The target is a glutathione peroxidase from Acetobacteraceae. The site addressed by this 63-residue minibinder spans loops, strands and short stretches of helix.

Target sequence: MTTAYDFTLPGLEAGTINLNDYRGRPLLIVNTASKCGFTPQYEGLQAIWCQFKKAGLVVIGVPSNDFGKQEPGTASEIADFCHRNYGVSFPMAARGSVKGANAIPLFQWLNKECGFLGCPRWNFYKYLINRSGQPAAWFSSLTPPTSPRVRDAIERTLLNG

Starting binder: QEVSEDDLQKLKDELSENKGYVIEVAESSGDREAIRRFVESIRDHFAAANIKGDEAFFDYFRQ

Predicted complex (target, then binder):
């Protein structure tokens, strides 16, 4: 049975994000963009990361240019933007596609597992992965990452899996 | 592919909970049209499933 931990992502600036290294930990996977009205959600994602990382949560950003061409920059430009403007310290993957047949393997799997409406339809969809590596919830661009709905879901996965 | 009723209710709840936030993002960014199109695509799913949306909220984007 495929889990989120079976996937590997190229790192934004260098190296590899091997999700198997996070086995047993909940993940919050988010497709991101630098030039989107929802881009300030980076601040909330960083806050969630800081709040829950010691309890085991891993926040992972996946930049994508799929929606409105709002992530056109180089890897260095994306990384510099995230660090300078929002102090992002959670893992960031290299830019990749998150929709359709050309989506990166992680998102092909998420799109299959989360159903038609759980597929990303804009920037800053959020996918909560439980401690068994299975999708537990998704949240659209409309839901800020610091909302009670997201926090409560994270707390449930930390307690129960 | 069939649209899940549970997922539609989830989107309805997300929209209802975050109307003010979404309006503020649309007004403070260069993204008003992109956000309008995204929100209207959600409304179209409600209509296709005979689920009432928040028509006053959607009317905001028609101006």
């Amino acid at each position: 049975m495929t889990t989120a931990y079976d996937f590997t992502l190229p790192g934004l600036e260098a190296g590899t994000i091997n999700l198997n290294d996070y086995r047993g930990r909940p993940l919050l996977i988010v497709n991101t963009a630098s030039k989107c009205g929802f881009t300030p959600q980076y601040e909330g994602l960083q806050a969630i990361w800081c709040q829950f990382k010691k309890a085991g949560l891993v926040v992972i950003g996946v930049p994508s240019n799929d929606f409105g061409k709002q992530e056109p920059g180089t890897a260095s430009e994306i990384a510099d933007f995230c660090h300078r403007n929002y102090g992002v310290s959670f893992p960031m993957a290299a830019r990749g596609s998150v929709k359709g047949a050309n989506a990166i393997p992680l998102f092909q799997w998420l799109n299959k597992e989360c159903g038609f409406l759980g597929c990303p339809r804009w920037n800053f969809y959020k996918y909560l992965i439980n401690r068994s590596g299975q999708p537990a919830a998704w949240f659209s661009s409309l839901t800020p990452p610091t909302s009670p709905r997201v926090r409560d879901a994270i707390e449930r996965t930390l307690l129960n899996g | 592919q069939e649209v899940s009723e549970d997922d539609l209710q989830k989107l309805k709840d997300e929209l209802s909970e975050n109307k003010g936030y979404v309006i503020e993002v649309a007004e403070s960014s260069g993204d008003r049209e992109a956000i309008r199109r995204f929100v209207e695509s959600i409304r179209d799913h409600f209509a296709a499933a005979n689920i009432k949306g928040d028509e006053a909220f959607f009317d905001y984007f028609r101006q």

Structures and outcomes alike come from computation, with nothing measured in a lab. Every swap is made in the binder, and each design is compared with the parent sequence, the best one so far.

## Lys10 and Val22

Lys10 rests on target Trp138 and hydrogen-bonds to its backbone, while Val22 touches target Leu142. Do Lys10→Ala and Val22→Gly make binding tighter or weaker?

Weaker, by prediction. Ala10 only grazes target Arg149, and Gly22 hardly reaches Leu142. Lost packing is a likely cause, and glycine may also loosen the binder's first helix.

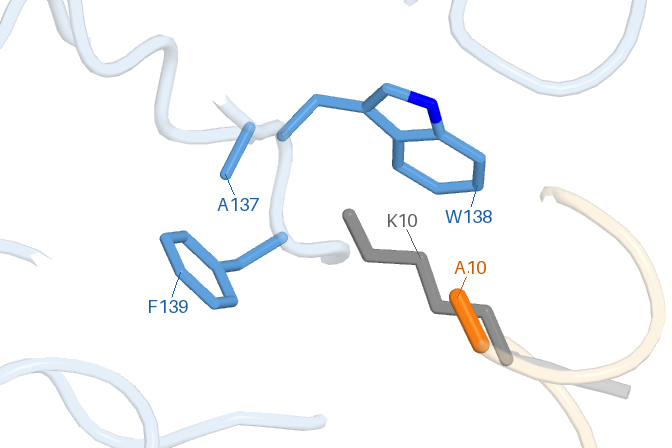
Lys10→Ala, with the old side chain gray, the new one orange, and target Ala137, Trp138 and Phe139 blue. These views use one predicted model apiece and draw its polar contacts as dashes; only those that persist from model to model count as bonds in the text.

## Asp7 and Val25

Asp7 lies against target Leu117 and Trp138, and Val25 against target Gly37 and Phe38. How does a design with Asp7→His and Val25→Leu compare?

It probably falls far short of the parent sequence, and no reliable bound arrangement emerges. The larger side chains may fit poorly, but neither can be singled out.

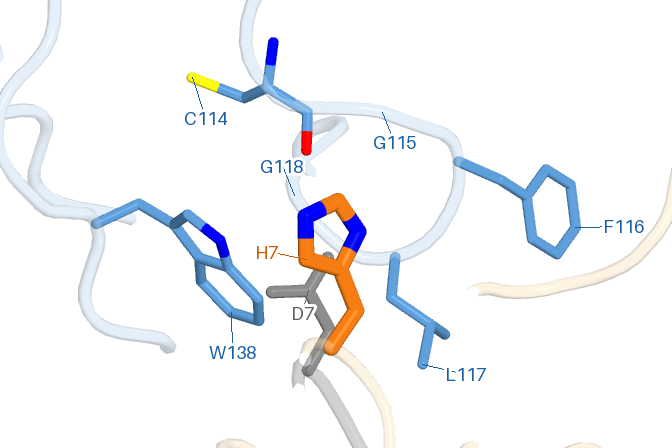
Asp7→His beside target Phe116, Leu117 and Trp138.

## Glu14, Tyr21 and Phe38

Glu14 hydrogen-bonds to target Ser140, and Tyr21 to target Gln41. The binder's Phe38 nestles among target Arg121, Trp122, Tyr125, Ser141 and Leu142. Do Glu14→Arg, Tyr21→Lys and Phe38→Ala strengthen binding?

No, predicted binding gets much weaker, and the binder's placement is uncertain. Losing two aromatic rings while reversing a charge plausibly removes several supports at once.

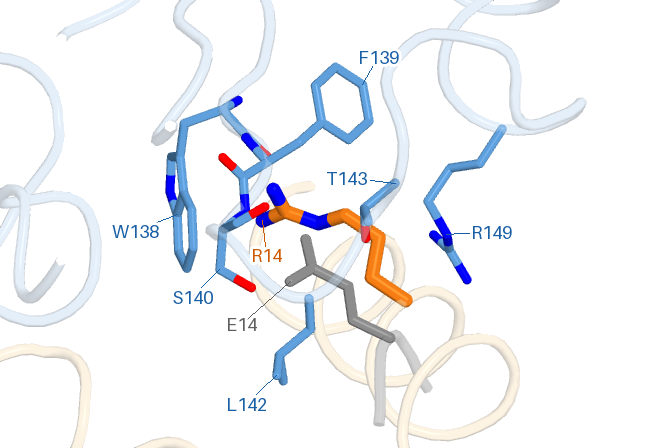
Glu14→Arg, overlaid on the earlier pose, near target Phe139, Ser140 and Arg149.

## Asp7 and Val25 again

What happens to complex formation with Asp7→Met, beside target Leu117 and Trp138, and Val25→Gly, where valine covers target Gly37 and Phe38?

It is predicted to be strongly disfavored, with no dependable model of the contacts. Both designs that change this pair suffer, so at least one of the original residues probably matters.

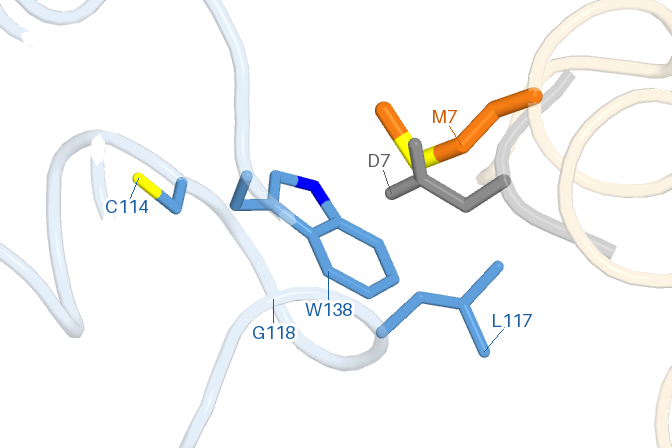
Asp7→Met beside target Cys114, Leu117 and Trp138.

## Glu14 and Ser29

Glu14 bonds to both the backbone and side chain of target Ser140, whereas Ser29 just brushes target Gly37. Do Glu14→Arg and Ser29→Gln help or hurt?

They are predicted to hurt badly, leaving no convincing complex. Arginine is the likelier culprit, since it cannot accept hydrogen bonds as glutamate does.

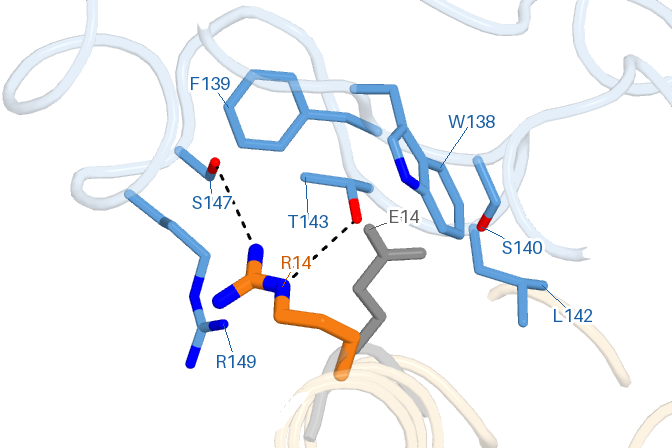
Glu14→Arg near target Ser140, Thr143 and Arg149.

## Asn18 and Phe38

Asn18 touches target Leu142, as does the binder's Phe38, which also reaches target Trp122 and Tyr125. Does a design with Asn18→Tyr and Phe38→Leu bind more or less tightly?

Much less tightly, according to the prediction, and its position is unresolved. Leucine may not fill the ring's space, or tyrosine may crowd the interface.

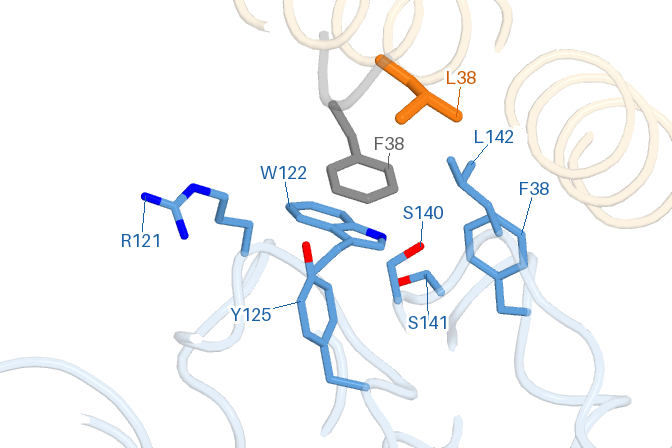
Phe38→Leu, overlaid on the earlier pose, among target Arg121, Trp122, Tyr125 and Leu142.

## Lys10 and Ala47

Lys10 sits on target Trp138, while Ala47, in the second helix, makes no lasting contact with the target. How do Lys10→Glu and Ala47→Ile measure up?

This design probably outperforms the parent sequence, and takes its place. Glu10 trades Trp138 for a salt bridge with target Arg149. Binder Glu14 gains target Thr143, while binder Leu11 loses target Leu117 and Trp138. The new charge pair may help, but so may Ile47, although it has no steady partner on the target.

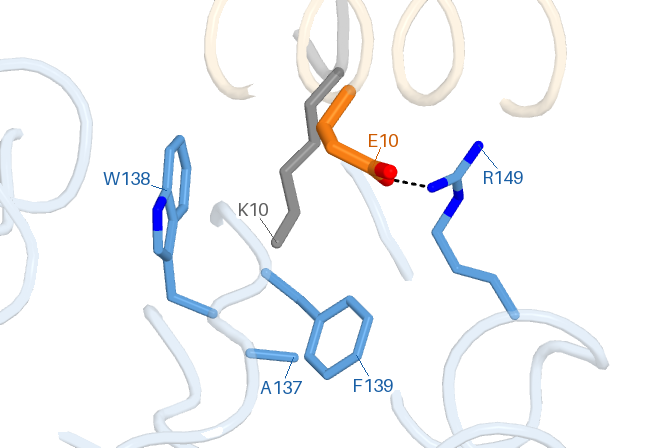
Lys10→Glu with target Trp138 and Arg149.

## Leu15, Glu17 and Ile47

Leu15 leans on target Leu142, Glu17 pairs with target Arg149, and Ile47 lies outside the interface. Do Leu15→Phe, Glu17→Asp and Ile47→Ala strengthen binding?

No, modelled binding is far weaker. Phe15 and Asp17 keep the same partners, but binder Asp13 loses its salt bridge to Arg149. The shorter acid may disturb that charge cluster, though the other swaps could also contribute.

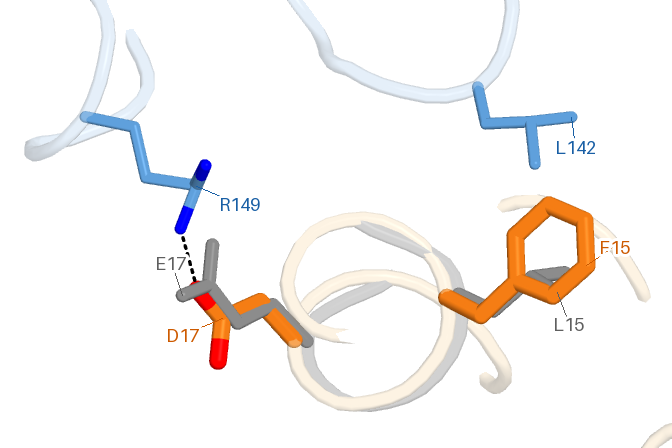
Glu17→Asp and Leu15→Phe with target Leu142 and Arg149.

## Val25, Ile35 and His45

Val25 and Ile35 both touch target Phe38. His45 lies on target Phe116 and Leu117 and hydrogen-bonds to target Arg121. How do Val25→Tyr, Ile35→Phe and His45→Asp affect complex formation?

It is predicted to be heavily disfavored, with no trustworthy pose. Two added rings might crowd one patch, while aspartate puts a charge against greasy side chains at the other.

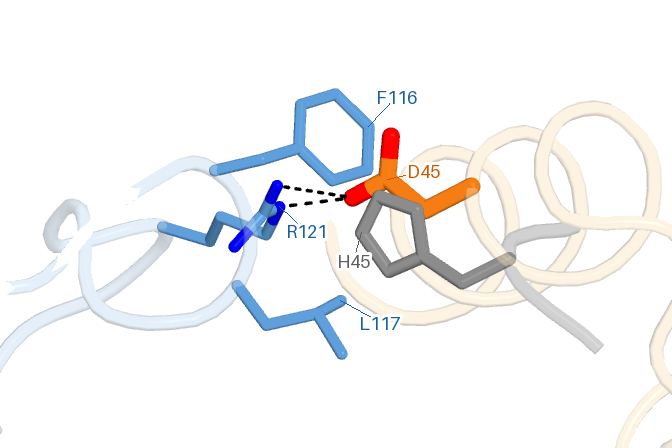
His45→Asp beside target Phe116, Leu117 and Arg121.

## Glu2 and Ile35

Glu2 skims target Phe116, and Ile35 presses against target Phe38. Do Glu2→Lys and Ile35→Gln help or hurt?

They hurt greatly in the prediction, and the binder cannot be placed with confidence. Since Glu2 makes so little contact, suspicion falls on putting polar glutamine against an aromatic ring.

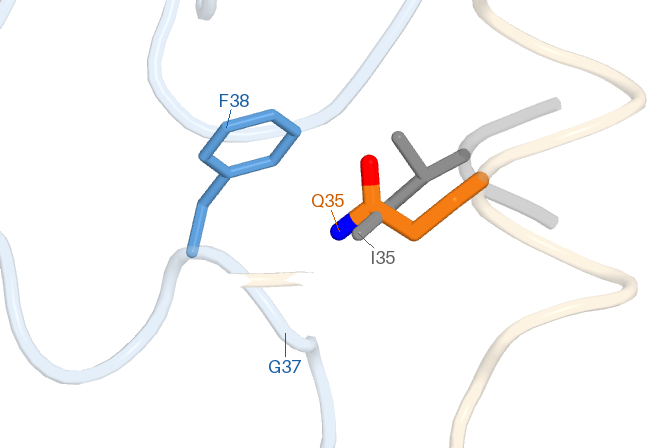
Ile35→Gln beside target Gly37 and Phe38.

## Glu10 and Leu15

Glu10 pairs with target Arg149, and Leu15 rests on target Leu142. Is binding tighter or weaker with Glu10→Lys and Leu15→Ile?

It is predicted to be tighter, making this the new parent sequence. Lys10 recovers its packing and backbone hydrogen bond at target Trp138, and binder Leu11 regains target Leu117 and Trp138. Ile15 scarcely meets Leu142. The restored packing may explain the gain, and the salt bridge at position 10 looks dispensable.

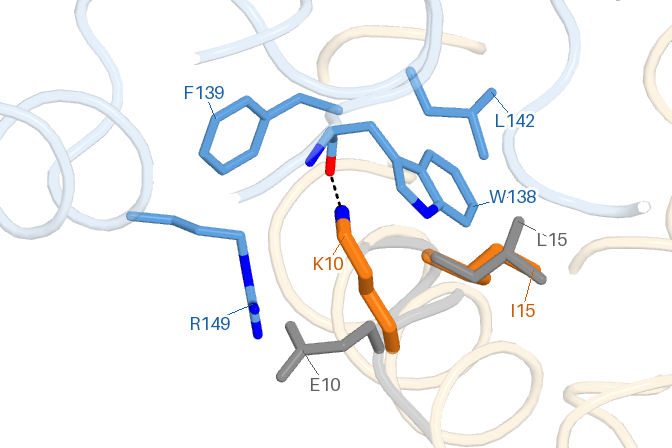
Glu10→Lys and Leu15→Ile with target Trp138, Leu142 and Arg149.

## Glu14 and His45

Glu14 now hydrogen-bonds to target Ser140 and Thr143, and His45 to target Arg121. How does a design with Glu14→His and His45→Ile fare?

It probably underperforms the parent sequence. His14 bonds to target Arg149 instead, and binder Asp7, Leu8 and Lys10 lose some packing. Ile45 still covers target Phe116, Leu117 and Arg121, so the loss of glutamate's hydrogen bonds seems the better explanation.

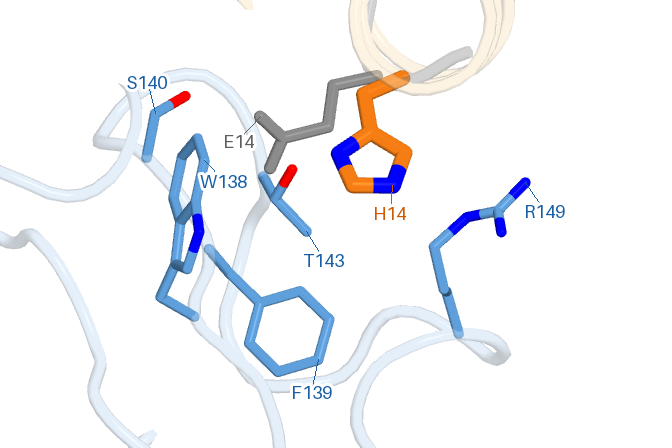
Glu14→His near target Ser140, Thr143 and Arg149.

## Glu14 and Ile15

Glu14 holds target Ser140 and Thr143, while Ile15 lightly touches target Leu142. Do Glu14→Arg and Ile15→Lys strengthen binding?

No, binding is expected to weaken sharply, and no clear pose forms. Besides removing a hydrogen-bond acceptor, the swaps add two positive side chains that target Arg149 may repel.

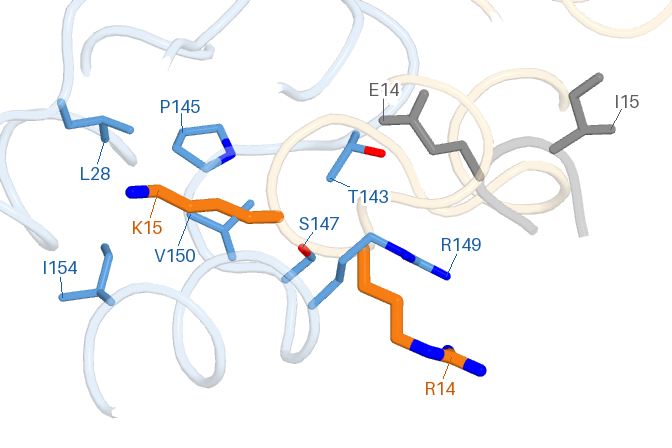
Glu14→Arg and Ile15→Lys, overlaid on the earlier pose, near target Thr143, Ser147 and Arg149.

## Val3, Ala34 and His45

Val3, in the opening loop, shares target Phe116 and Leu117 with His45, while Ala34 touches target Trp122. What do Val3→Ile, Ala34→Gly and His45→Phe do to complex formation?

It is predicted to be favored, and all three swaps carry forward. Ile3 and Phe45 both cover Phe116 and Leu117, and Phe45 lies against target Arg121. Gly34 nearly loses Trp122, while the binder's Phe38 gains contact with the target's Phe38. Better hydrophobic coverage is a plausible reason, though no single swap can claim the credit.

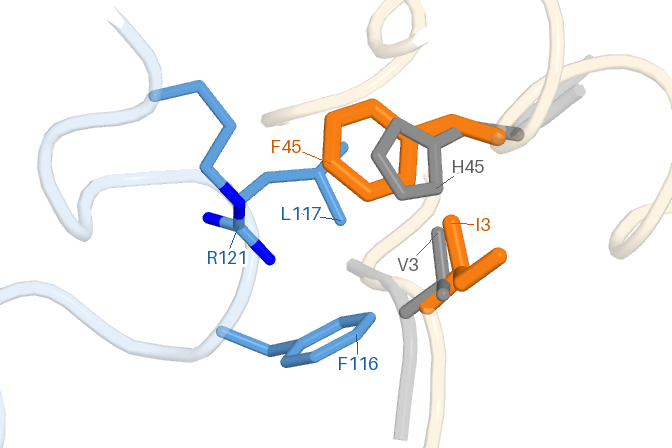
His45→Phe and Val3→Ile with target Phe116, Leu117 and Arg121.

## Glu14 and Asn18

Glu14 bonds to target Ser140 and Thr143, and Asn18 now bonds to Thr143 and the backbone of target Leu142. Do Glu14→Met and Asn18→Lys help or hurt?

They hurt predicted binding severely. Met14 makes only glancing contacts, and Lys18 rests on target Leu142 and Pro144 without hydrogen bonds. This target loop appears to need polar partners as well as packing.

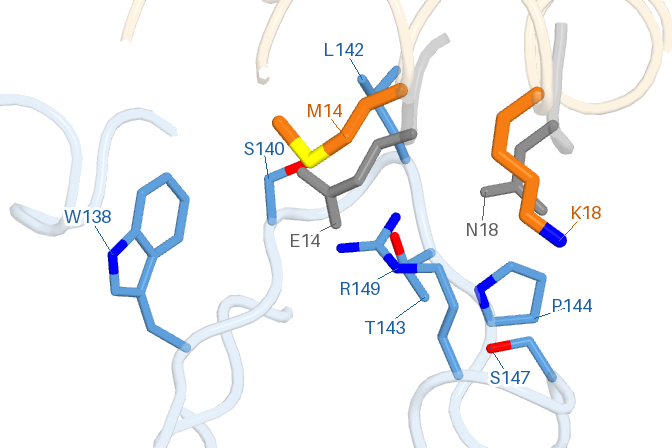
Glu14→Met and Asn18→Lys along target Ser140, Leu142, Thr143 and Pro144.

## Gly34 and Phe45

Gly34 hardly reaches target Trp122, while Phe45 spans target Phe116, Leu117 and Arg121. Does a design with Gly34→Ala and Phe45→Arg bind more or less tightly?

Far less tightly, the model suggests. Ala34 regains Trp122, and Arg45 keeps Phe116 and Leu117 but loses Arg121. Earlier parent sequences carried Ala34, so the likelier problem is a positive charge on a greasy patch beside another arginine.

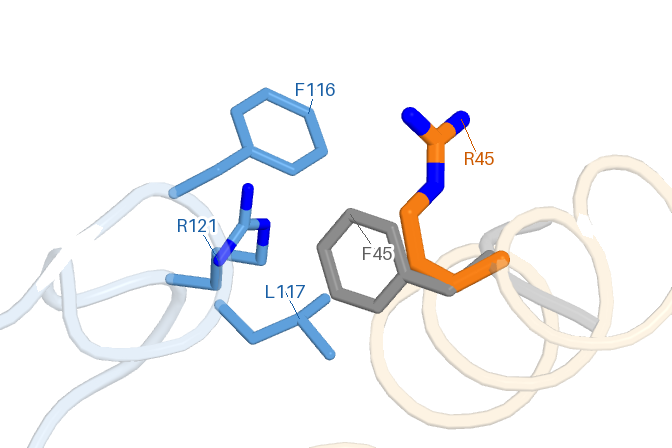
Phe45→Arg beside target Phe116, Leu117 and Arg121.

## Gln1 and Arg37

Gln1 touches target Phe116, and Arg37 lies against target Trp122. How do Gln1→Glu and Arg37→His compare?

The design probably matches the parent sequence, which stays in place. Both new residues keep the same partners, suggesting that these contacts tolerate different chemistry.

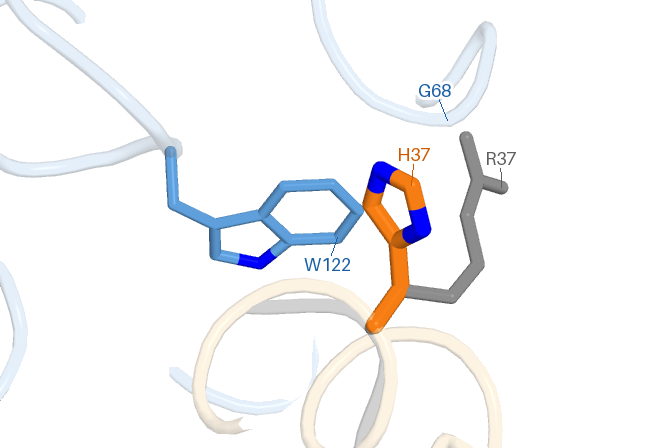
Arg37→His near target Gly68 and Trp122.

## Lys10 and Phe45

Lys10 rests on target Trp138, and Phe45 on target Phe116, Leu117 and Arg121. Do Lys10→Leu and Phe45→Ile strengthen binding?

No, predicted binding stays about the same, and neither swap is kept. Leu10 touches Trp138 and target Arg149, and binder Asp7 gains a hydrogen bond to Trp138. Ile45 keeps Leu117 and Arg121 but loses Phe116, so gains and losses may cancel.

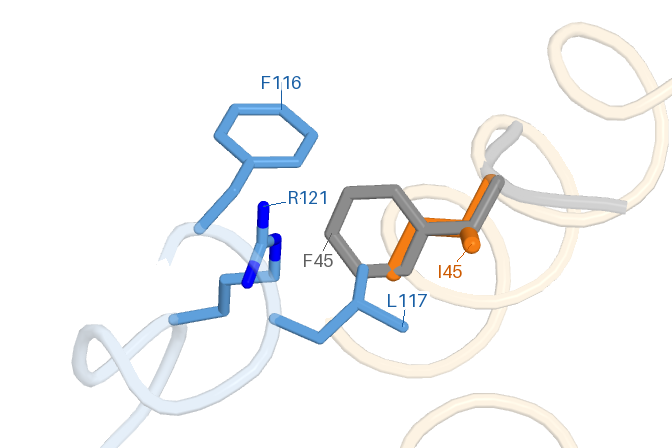
Phe45→Ile beside target Phe116, Leu117 and Arg121.

## What this target wants

The best design carries Val3→Ile, Leu15→Ile, Ala34→Gly, His45→Phe and Ala47→Ile. It is predicted to bind far better than the starting sequence, with a confidently modelled interface.

Final binder: QEISEDDLQKLKDEISENKGYVIEVAESSGDREGIRRFVESIRDFFIAANIKGDEAFFDYFRQ

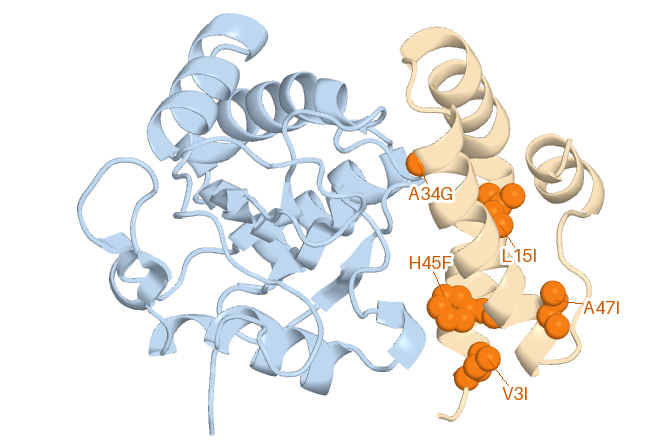
The final complex, with the target pale blue, the binder pale orange, and side chains that differ from the start as orange spheres.

The predictions favor a polar center on the binder's first helix. Glu14 and Asn18 hydrogen-bond to the target loop from Ser140 to Thr143, and Asp13 and Glu17 pair with target Arg149. Every design that replaces Glu14 does worse, although each includes other swaps.

Around that center, they favor hydrophobic packing. The binder's Phe38 supplies a ring beside target Trp122, Tyr125 and Leu142, while binder Tyr21, Val25 and Ile35 surround target Phe38. Nonpolar side chains at binder positions 3 and 45 suit target Phe116 and Leu117, and binder Asp7, Lys10 and Leu11 cover target Trp138. Positions 1, 10 and 37 seem open to variation, and direct contacts do not explain any benefit from Ile15, Gly34 or Ile47.

The predictions argue against a positive charge at binder position 14, a charged residue at 45, a smaller side chain at 38, and changes of size or polarity at 25 and 35. Because the swaps always come in groups, each of these warnings remains an inference.